User: The target is a B12-binding domain-containing protein from Alphaproteobacteria.

Target sequence: MQQAKIIIGVMGVDQHENGAVAVMRFLREAQMEVSYAGLFNTSETLIEKALAADVDVIGISCHSWEYIHYLPDLMQRLAAGGREVPVVVGGSVLTARDRMELTELGVAGVFPAGSQPDEMIDAIRDLAAVRVQARSEAAQPA

Starting nanobody sequence: DVQLVESGGGLVQPGGSLRLSCAASESIFRSWNMAWYRQGPGEQRELVAVIFGNGSTLYADSVKGRFTISRDNAKNMVYLLMSNLRPEDTAVYYCNRGKFGPWGQGTQVTVSS

The two are predicted to dock like this:
Amino acid sequence: MQQAKIIIGVMGVDQHENGAVAVMRFLREAQMEVSYAGLFNTSETLIEKALAADVDVIGISCHSWEYIHYLPDLMQRLAAGGREVPVVVGGSVLTARDRMELTELGVAGVFPAGSQPDEMIDAIRDLAAVRVQARSEAAQPA
Amino acid sequence: DVQLVESGGGLVQPGGSLRLSCAASESIFRSWNMAWYRQGPGEQRELVAVIFGNGSTLYADSVKGRFTISRDNAKNMVYLLMSNLRPEDTAVYYCNRGKFGPWGQGTQVTVSS
Repeated sequence: MQQAKIIIGVMGVDQHENGAVAVMRFLREAQMEVSYAGLFNTSETLIEKALAADVDVIGISCHSWEYIHYLPDLMQRLAAGGREVPVVVGGSVLTARDRMELTELGVAGVFPAGSQPDEMIDAIRDLAAVRVQARSEAAQPA
Repeated sequence: DVQLVESGGGLVQPGGSLRLSCAASESIFRSWNMAWYRQGPGEQRELVAVIFGNGSTLYADSVKGRFTISRDNAKNMVYLLMSNLRPEDTAVYYCNRGKFGPWGQGTQVTVSS
């Protein structure tokens, strides 16, 4: 059986790892394969790591306002490259207004502080499902 | 490649109502955030309403309390029920997942006395 493959990262100079660690734990407990891209990612470094790990979903942990500077560039680069990997964003600084702006950028899921882990897990599994199915079919023995 | 087709627009008097529809070509719809946008004459396209995968919703301040976004995942449909329409709601309305994706033709809503 093929697991959903998720990468979690923090962009820019944001140094708040605790949220990312908590999310990774929830996803691993839900039987997902989770890679950590670490701190200080640019759009390019995060995309490179995501492609190298062949992930199904990219998760951004946001605990400072720096995502405002980096996320539009990330989404534009993904769209320009024809990449259909969904991006989700979670974190303690997200507001209702931010959720609208993030959706406008094409972010597939927004999980502010207080989001239920089960809802996040279900959404991520569902977003990953097309790539998981394709990978599972390609891996079937002859 | 998701195709989105908007319909349901028309001419309506101030205070009137319309229901817009957005048909999606693929069943991946359930998990994705979907949104309605509008573009008035000479204006930039603006986000009007969002429905998230979990069914929760958000609205632009200009339409809050008058518009209701909803979805029917079994039919791959998103709706925008517009009530108490005003002349400033006149625009072409579009549905999409995000601004960098391809856009459909939209559906024209005209509110005039």

All structures and outcomes here are a structural model's predictions, plausible but not verified by experiment.

What does the first round's binder replacement, p.Leu58Val, do?

Reply: Leu58, in the binder's CDR2, rests against target Met100. Predicted binding is far weaker with valine, so the starting design remains the baseline. The variant has no reliable placement on the target. Valine is shorter and branches nearer the backbone, so it may reach the methionine less well.

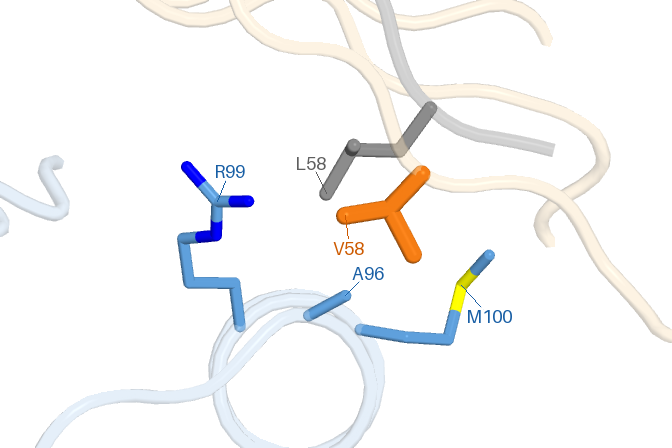
The p.Leu58Val site with target Ala96, Arg99 and Met100, showing the old side chain in gray, the new in orange and target residues in blue. Each close-up shows one of several predicted models, with close polar atoms joined by dashes; the description keeps to bonds found in a majority of the models.

User: What about p.Trp32Arg?

Reply: Trp32, in CDR1, lies against target Pro86 and Ala108. The replacement is predicted to strengthen binding greatly and enters the baseline. Arg32 keeps the Ala108 contact and hydrogen-bonds to the backbone of target Gly106, while binder Arg30 gains contact with target Val130. Arginine probably suits this spot because it combines a flexible stem for packing with a tip that donates hydrogen bonds.

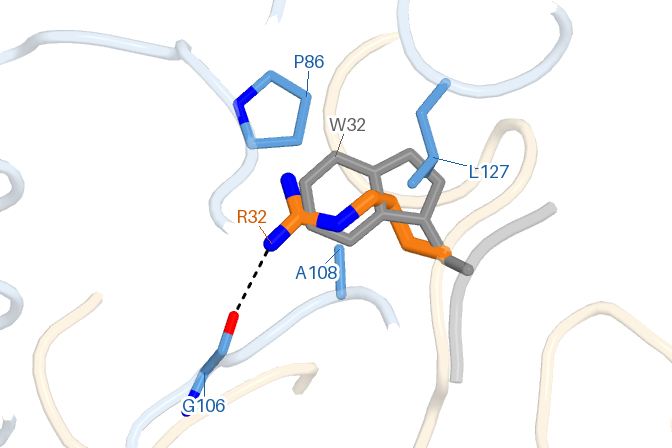
The p.Trp32Arg site with target Pro86, Gly106, Ala108 and Leu127.

User: How do p.Arg32Leu, p.Phe52Ala and p.Phe100His fare together?

Reply: Binder Arg32 engages target Gly106 and Ala108, Phe52 in CDR2 grazes target Thr103, and Phe100 in CDR3 sits on target Met75, Gln76 and Leu105. The combination is strongly disfavored by the calculation and is dropped. No dependable complex emerges. Losing arginine's hydrogen bond, removing one ring and making another more polar could each contribute.

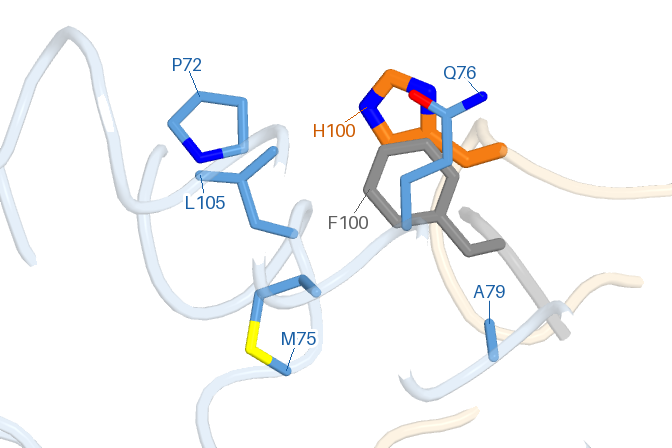
The p.Phe100His site with target Met75, Gln76 and Leu105.

User: And p.Arg97Gln alone?

Reply: Arg97, in CDR3, forms a salt bridge with target Glu84. The variant is expected to be a much weaker binder, so arginine stays. Neutral Gln97 only brushes target Thr103 and Gly106, and binder Arg32 loses its hold on target Gly106 and Ala108. This suggests that the charge pair also helps position CDR1 against the target.

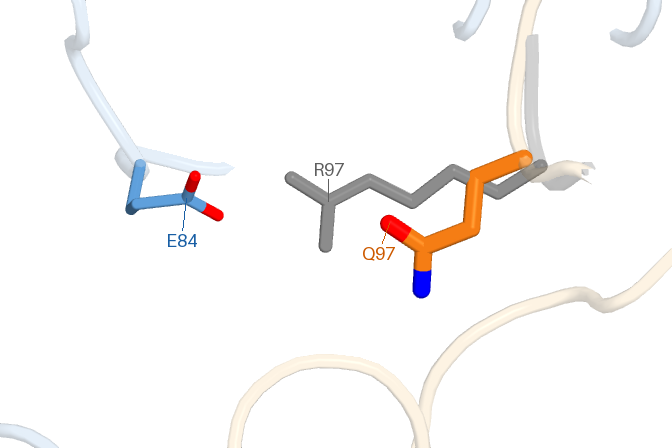
The p.Arg97Gln site with target Glu84.

User: What happens with p.Ser31Thr, p.Asn33Gly and p.Phe100Tyr?

Reply: In CDR1, Ser31 touches target Asp126 and Leu127, hydrogen-bonding to the former's backbone, and Asn33 bonds to the backbone of target Val107. Binder Phe100 covers target Met75, Gln76 and Leu105. This design is far inferior by the score, and the baseline stands. Its binding position is uncertain. Glycine cannot supply asparagine's side-chain hydrogen bond, a plausible cost that this round does not isolate.

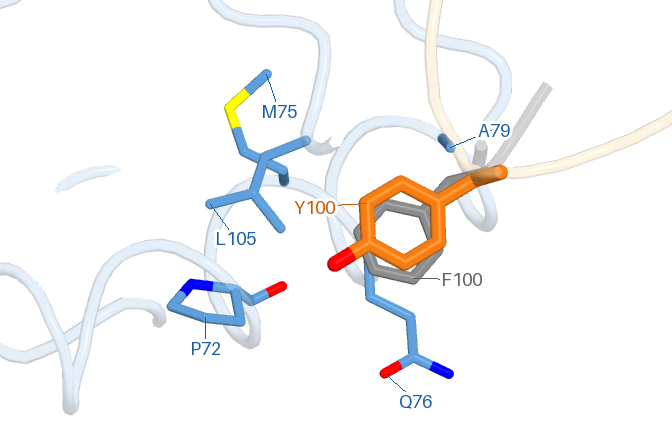
The p.Phe100Tyr replacement overlaid on the baseline pose, with target Met75, Gln76 and Leu105.

User: What of p.Arg97Tyr, p.Gly98His and p.Phe100Leu, all in CDR3?

Reply: Binder Arg97 pairs with target Glu84, Gly98 skims target residues Thr103 to Gly106, and Phe100 meets target Met75, Gln76 and Leu105. These replacements are predicted to weaken binding greatly, and none is kept. The model cannot place the variant with confidence. Removing the charge probably hurts, as it appears to with glutamine, and histidine may crowd the space beside glycine.

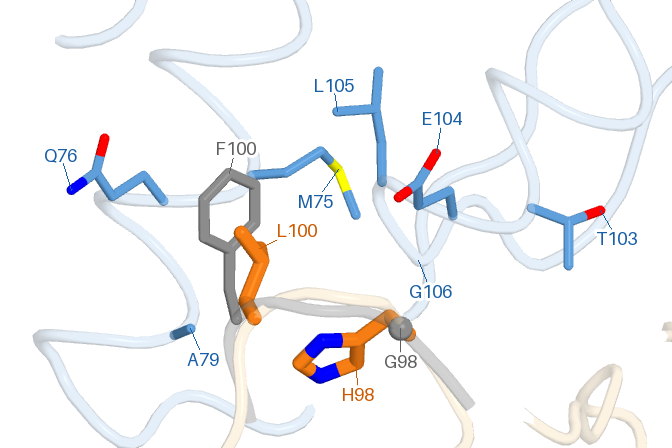
The p.Phe100Leu and p.Gly98His replacements overlaid on the baseline pose, with target Met75, Gln76 and Thr103 to Gly106.

User: How about p.Asn33Thr, p.Phe52Tyr and p.Lys99Leu?

Reply: Binder Asn33 bonds to the backbone of target Val107, and Phe52 lightly touches target Thr103. Lys99, in CDR3, lies along target Glu104, their backbones joined by a hydrogen bond. Predicted binding is much weaker, leaving the baseline unchanged. There is no trustworthy structure from which to read new contacts. Threonine may be too short for asparagine's bond, and leucine removes a positive charge beside a glutamate, but the effects cannot be separated.

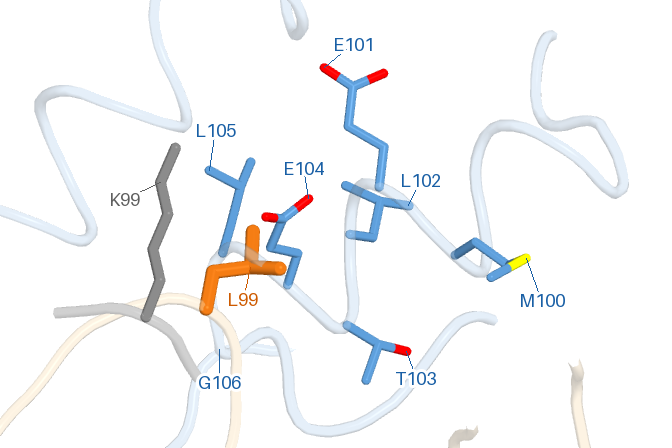
The p.Lys99Leu replacement overlaid on the baseline pose, with target Met100 to Gly106.

User: What comes of p.Ser31Gly, p.Leu58Asp and p.Gly101Ser?

Reply: Binder Ser31 engages target Asp126 and Leu127, Leu58 touches target Met100, and Gly101 in CDR3 has no consistent partner. The set is favored by the calculation and becomes the baseline.

Gly31 makes only glancing contacts, Asp58 still touches target Met100, and Ser101 remains unpartnered. Elsewhere, binder Arg30 gains a salt bridge to target Asp126, Arg32 reaches target Leu127, and Asn33 hydrogen-bonds to target Thr103, although Phe100 loses target Leu105. Glycine may let CDR1 settle differently, and aspartate may suit the nearby target Arg99, but the credit belongs to the set.

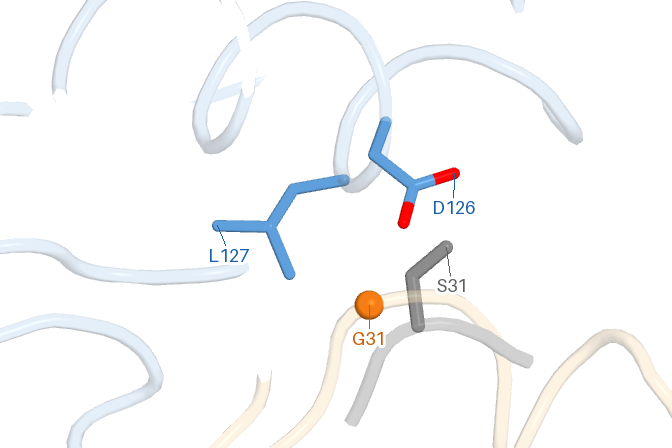
The p.Ser31Gly site with target Asp126 and Leu127.

User: And p.Gly31Ser, p.Arg32Tyr and p.Phe52Tyr?

Reply: Binder Gly31 grazes target Ala108, Asp126 and Leu127. Arg32 now bonds to the backbone of target Glu84 and lies against Pro86, Ala108 and Leu127, while binder Phe52 rests on target Arg99. The variant is inferior by the score and is set aside.

Ser31 makes only faint contact, Tyr32 keeps target Pro86 and Leu127 without the hydrogen bond, and Tyr52 stays on target Arg99. Binder Asp58 gains a salt bridge to that arginine, but binder Arg30 loses its bridge to target Asp126. The CDR1 losses may outweigh the gain.

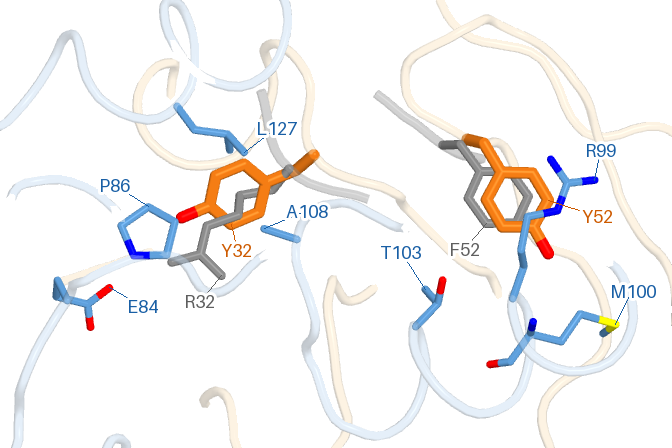
The p.Arg32Tyr and p.Phe52Tyr sites with target Glu84, Pro86, Arg99 and Leu127.

User: What do p.Arg32Tyr, p.Asn33Leu and p.Ser101Gly do?

Reply: Binder Arg32 bonds to target Glu84, Asn33 bonds to target Thr103 and Val107, and Ser101 has no regular contact. The result is expected to be a weaker binder, so the baseline holds.

Tyr32 touches target Pro86, Ala108 and Leu127. Leu33 meets target Thr103, Val107 and Ala108, with a backbone hydrogen bond to the last. Binder Leu47, Phe52 and Thr57 gain contacts, but Arg30 loses target Val130, and target Glu104 loses its packing with binder Tyr37 and its bond with Lys99. The new contacts apparently fail to make up for the lost ones.

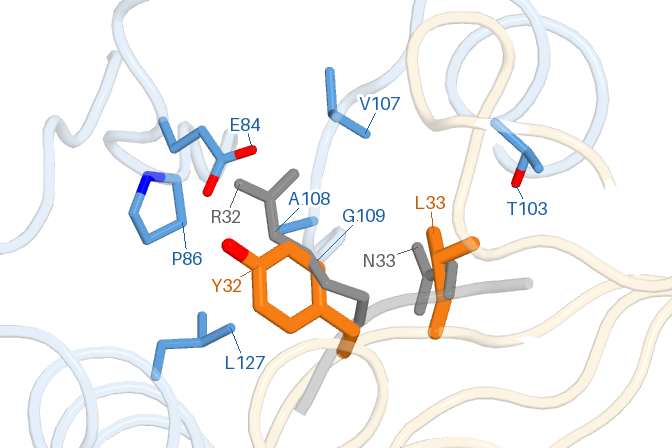
The p.Arg32Tyr and p.Asn33Leu sites with target Glu84, Pro86, Thr103, Val107 and Ala108.

User: What is the effect of p.Tyr59Val?

Reply: Tyr59, in CDR2, only brushes target Met100. Predicted binding is about the same, and the baseline keeps tyrosine. Valine makes the same marginal contact, suggesting that this side chain contributes little to the interface.

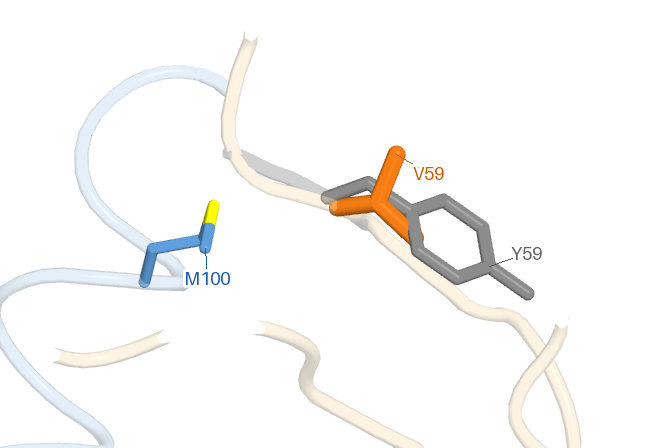
The p.Tyr59Val site with target Met100.

User: How does the round with p.Ile28Arg, p.Phe52Tyr and p.Phe100Tyr go?

Reply: Ile28, in CDR1, has no stable target contact. Binder Phe52 leans on target Arg99, and Phe100 on target Met75 and Gln76. This design is superior by the score, and all three replacements join the baseline.

Arg28 forms a salt bridge with target Glu84. Tyr52 keeps target Arg99 and hydrogen-bonds to the backbone of target Met100, while Tyr100 spans target Met75, Gln76 and Leu105. The added charge pair and the tyrosines, which preserve ring packing while offering a hydroxyl, may each help, though their shares are unknown.

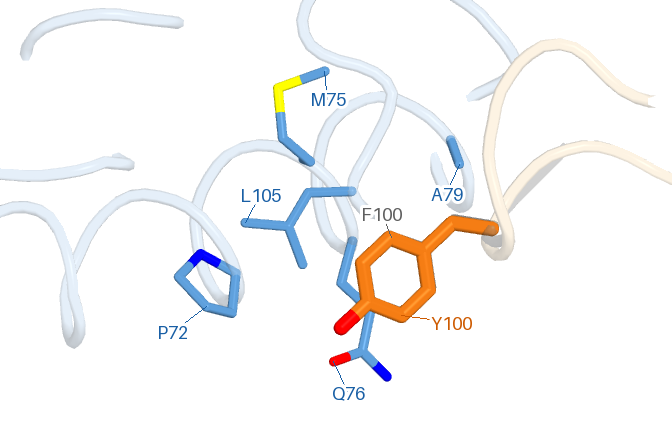
The p.Phe100Tyr site with target Met75, Gln76 and Leu105.

User: What about p.Val50Leu?

Reply: Val50, in CDR2, nestles against target Met100 and Thr103. Leucine is predicted to weaken binding and is not adopted. It touches the same residues, and binder Tyr52 gains contact with target Thr103. However, the hydrogen bonds from binder Asn33 to target Thr103 and from Tyr52 to target Met100 disappear, as does Tyr37's contact with target Glu104. The extra bulk probably nudges its neighbors out of position.

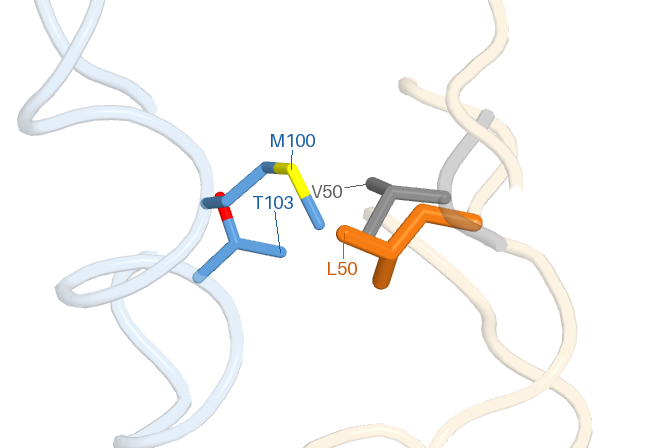
The p.Val50Leu site with target Met100 and Thr103.

User: And p.Glu26Arg, p.Arg32Tyr and p.Ser101Glu?

Reply: Glu26, in CDR1, skims target Val130, and binder Ser101 skims target Glu84. Binder Arg32 bonds to that glutamate's backbone and touches target Pro86 and Leu127. The trio is disfavored by the calculation and is discarded. Arg26 finds no lasting partner, Tyr32 lies on target Pro86, Ala108 and Leu127 without the hydrogen bond, and Glu101 sits close to target Glu84. Both the missing bond and charge repulsion are plausible causes.

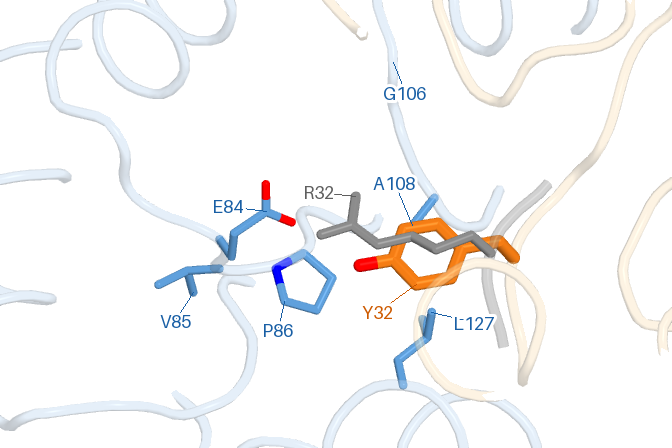
The p.Arg32Tyr site with target Glu84, Pro86, Ala108 and Leu127.

User: What follows from p.Asn33Gly, p.Tyr52Arg and p.Lys99Arg?

Reply: Binder Asn33 bonds to target Thr103 and Val107, Tyr52 engages target Arg99 and Met100, and Lys99 holds target Glu104. Predicted binding is far weaker, so the baseline stays. No convincing arrangement of the complex appears. Possible reasons include losing asparagine's hydrogen bonds and bringing a positive charge at binder position 52 near target Arg99.

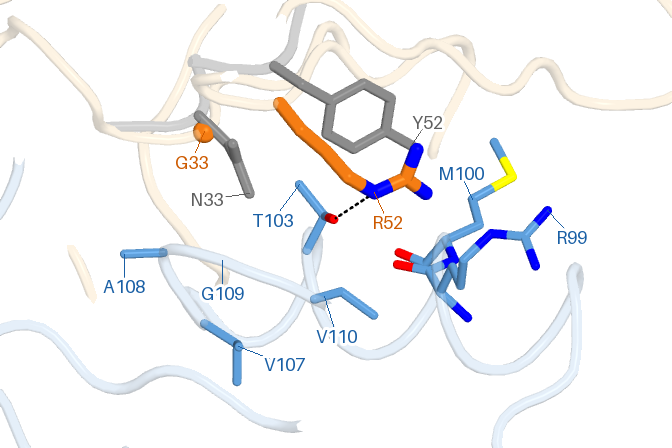
The p.Tyr52Arg and p.Asn33Gly sites with target Arg99, Met100, Thr103 and Val107.

User: How do p.Glu26Met, p.Tyr52Arg and p.Tyr100Arg fare?

Reply: Binder Glu26 grazes target Val130, Tyr52 engages target Arg99 and Met100, and Tyr100 covers target Met75, Gln76 and Leu105. The variant is far inferior by the score and is not carried forward.

The nanobody shifts on the target. Met26 has no consistent contact, Arg52 bonds to target Thr103 but approaches the like-charged target Arg99, and Arg100 merely brushes target Leu105. Binder Asn33, Tyr37 and Asp58 gain contacts, while Arg30 loses target Asp126, Ala129 and Val130. Repulsion and lost aromatic packing probably both contribute.

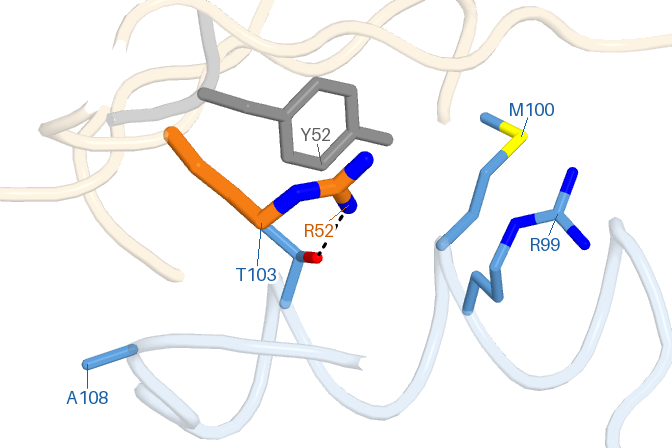
The p.Tyr52Arg site with target Arg99, Met100, Thr103 and Ala108.

User: Which design is best overall, and what does this target want from a binder?

Reply: The best is the round twelve design: DVQLVESGGGLVQPGGSLRLSCAASESRFRGRNMAWYRQGPGEQRELVAVIYGNGSTDYADSVKGRFTISRDNAKNMVYLLMSNLRPEDTAVYYCNRGKYSPWGQGTQVTVSS

It carries p.Ile28Arg, p.Ser31Gly, p.Trp32Arg, p.Phe52Tyr, p.Leu58Asp, p.Phe100Tyr and p.Gly101Ser. Its interface is modelled with confidence, and it is expected to be a far stronger binder than the starting design.

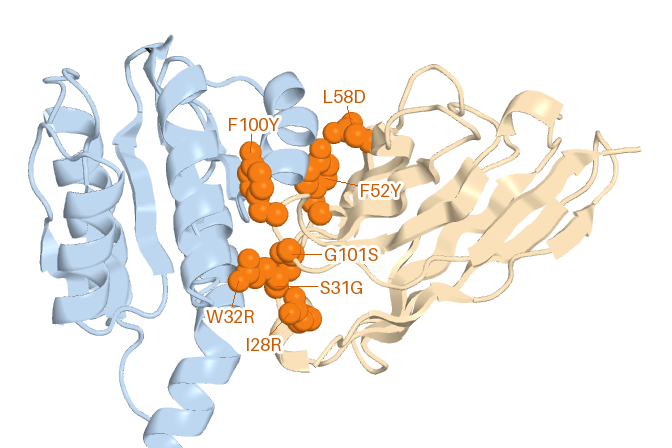
The whole final complex, with the target pale blue, the binder pale orange and side chains that differ from the start as orange spheres.

The predictions favor binder arginines facing the target's acidic residues: Arg28 and Arg97 pair with target Glu84, Arg32 bonds to its backbone, and Arg30 pairs with target Asp126. Arg32 and Arg97 have the clearest support, since single replacements isolate them.

Along the target helix bearing Arg99, Met100, Thr103 and Glu104, they favor a binder with hydrogen-bonding Asn33, compact Val50 and aromatic Tyr52. Binder Ser56 and acidic Asp58 engage target Arg99, while Lys99 and the framework residues Tyr37 and Leu47 meet target Glu104. A phenylalanine or tyrosine ring at binder position 100 suits the patch around target Met75 and Gln76.

In the binder, the predictions argue against extra bulk at 50, valine at 58 and removing the charge at 97. Less directly, the combined replacements argue against tyrosine at 32, giving up Asn33, and placing a positive charge beside target Arg99 or a negative one beside target Glu84.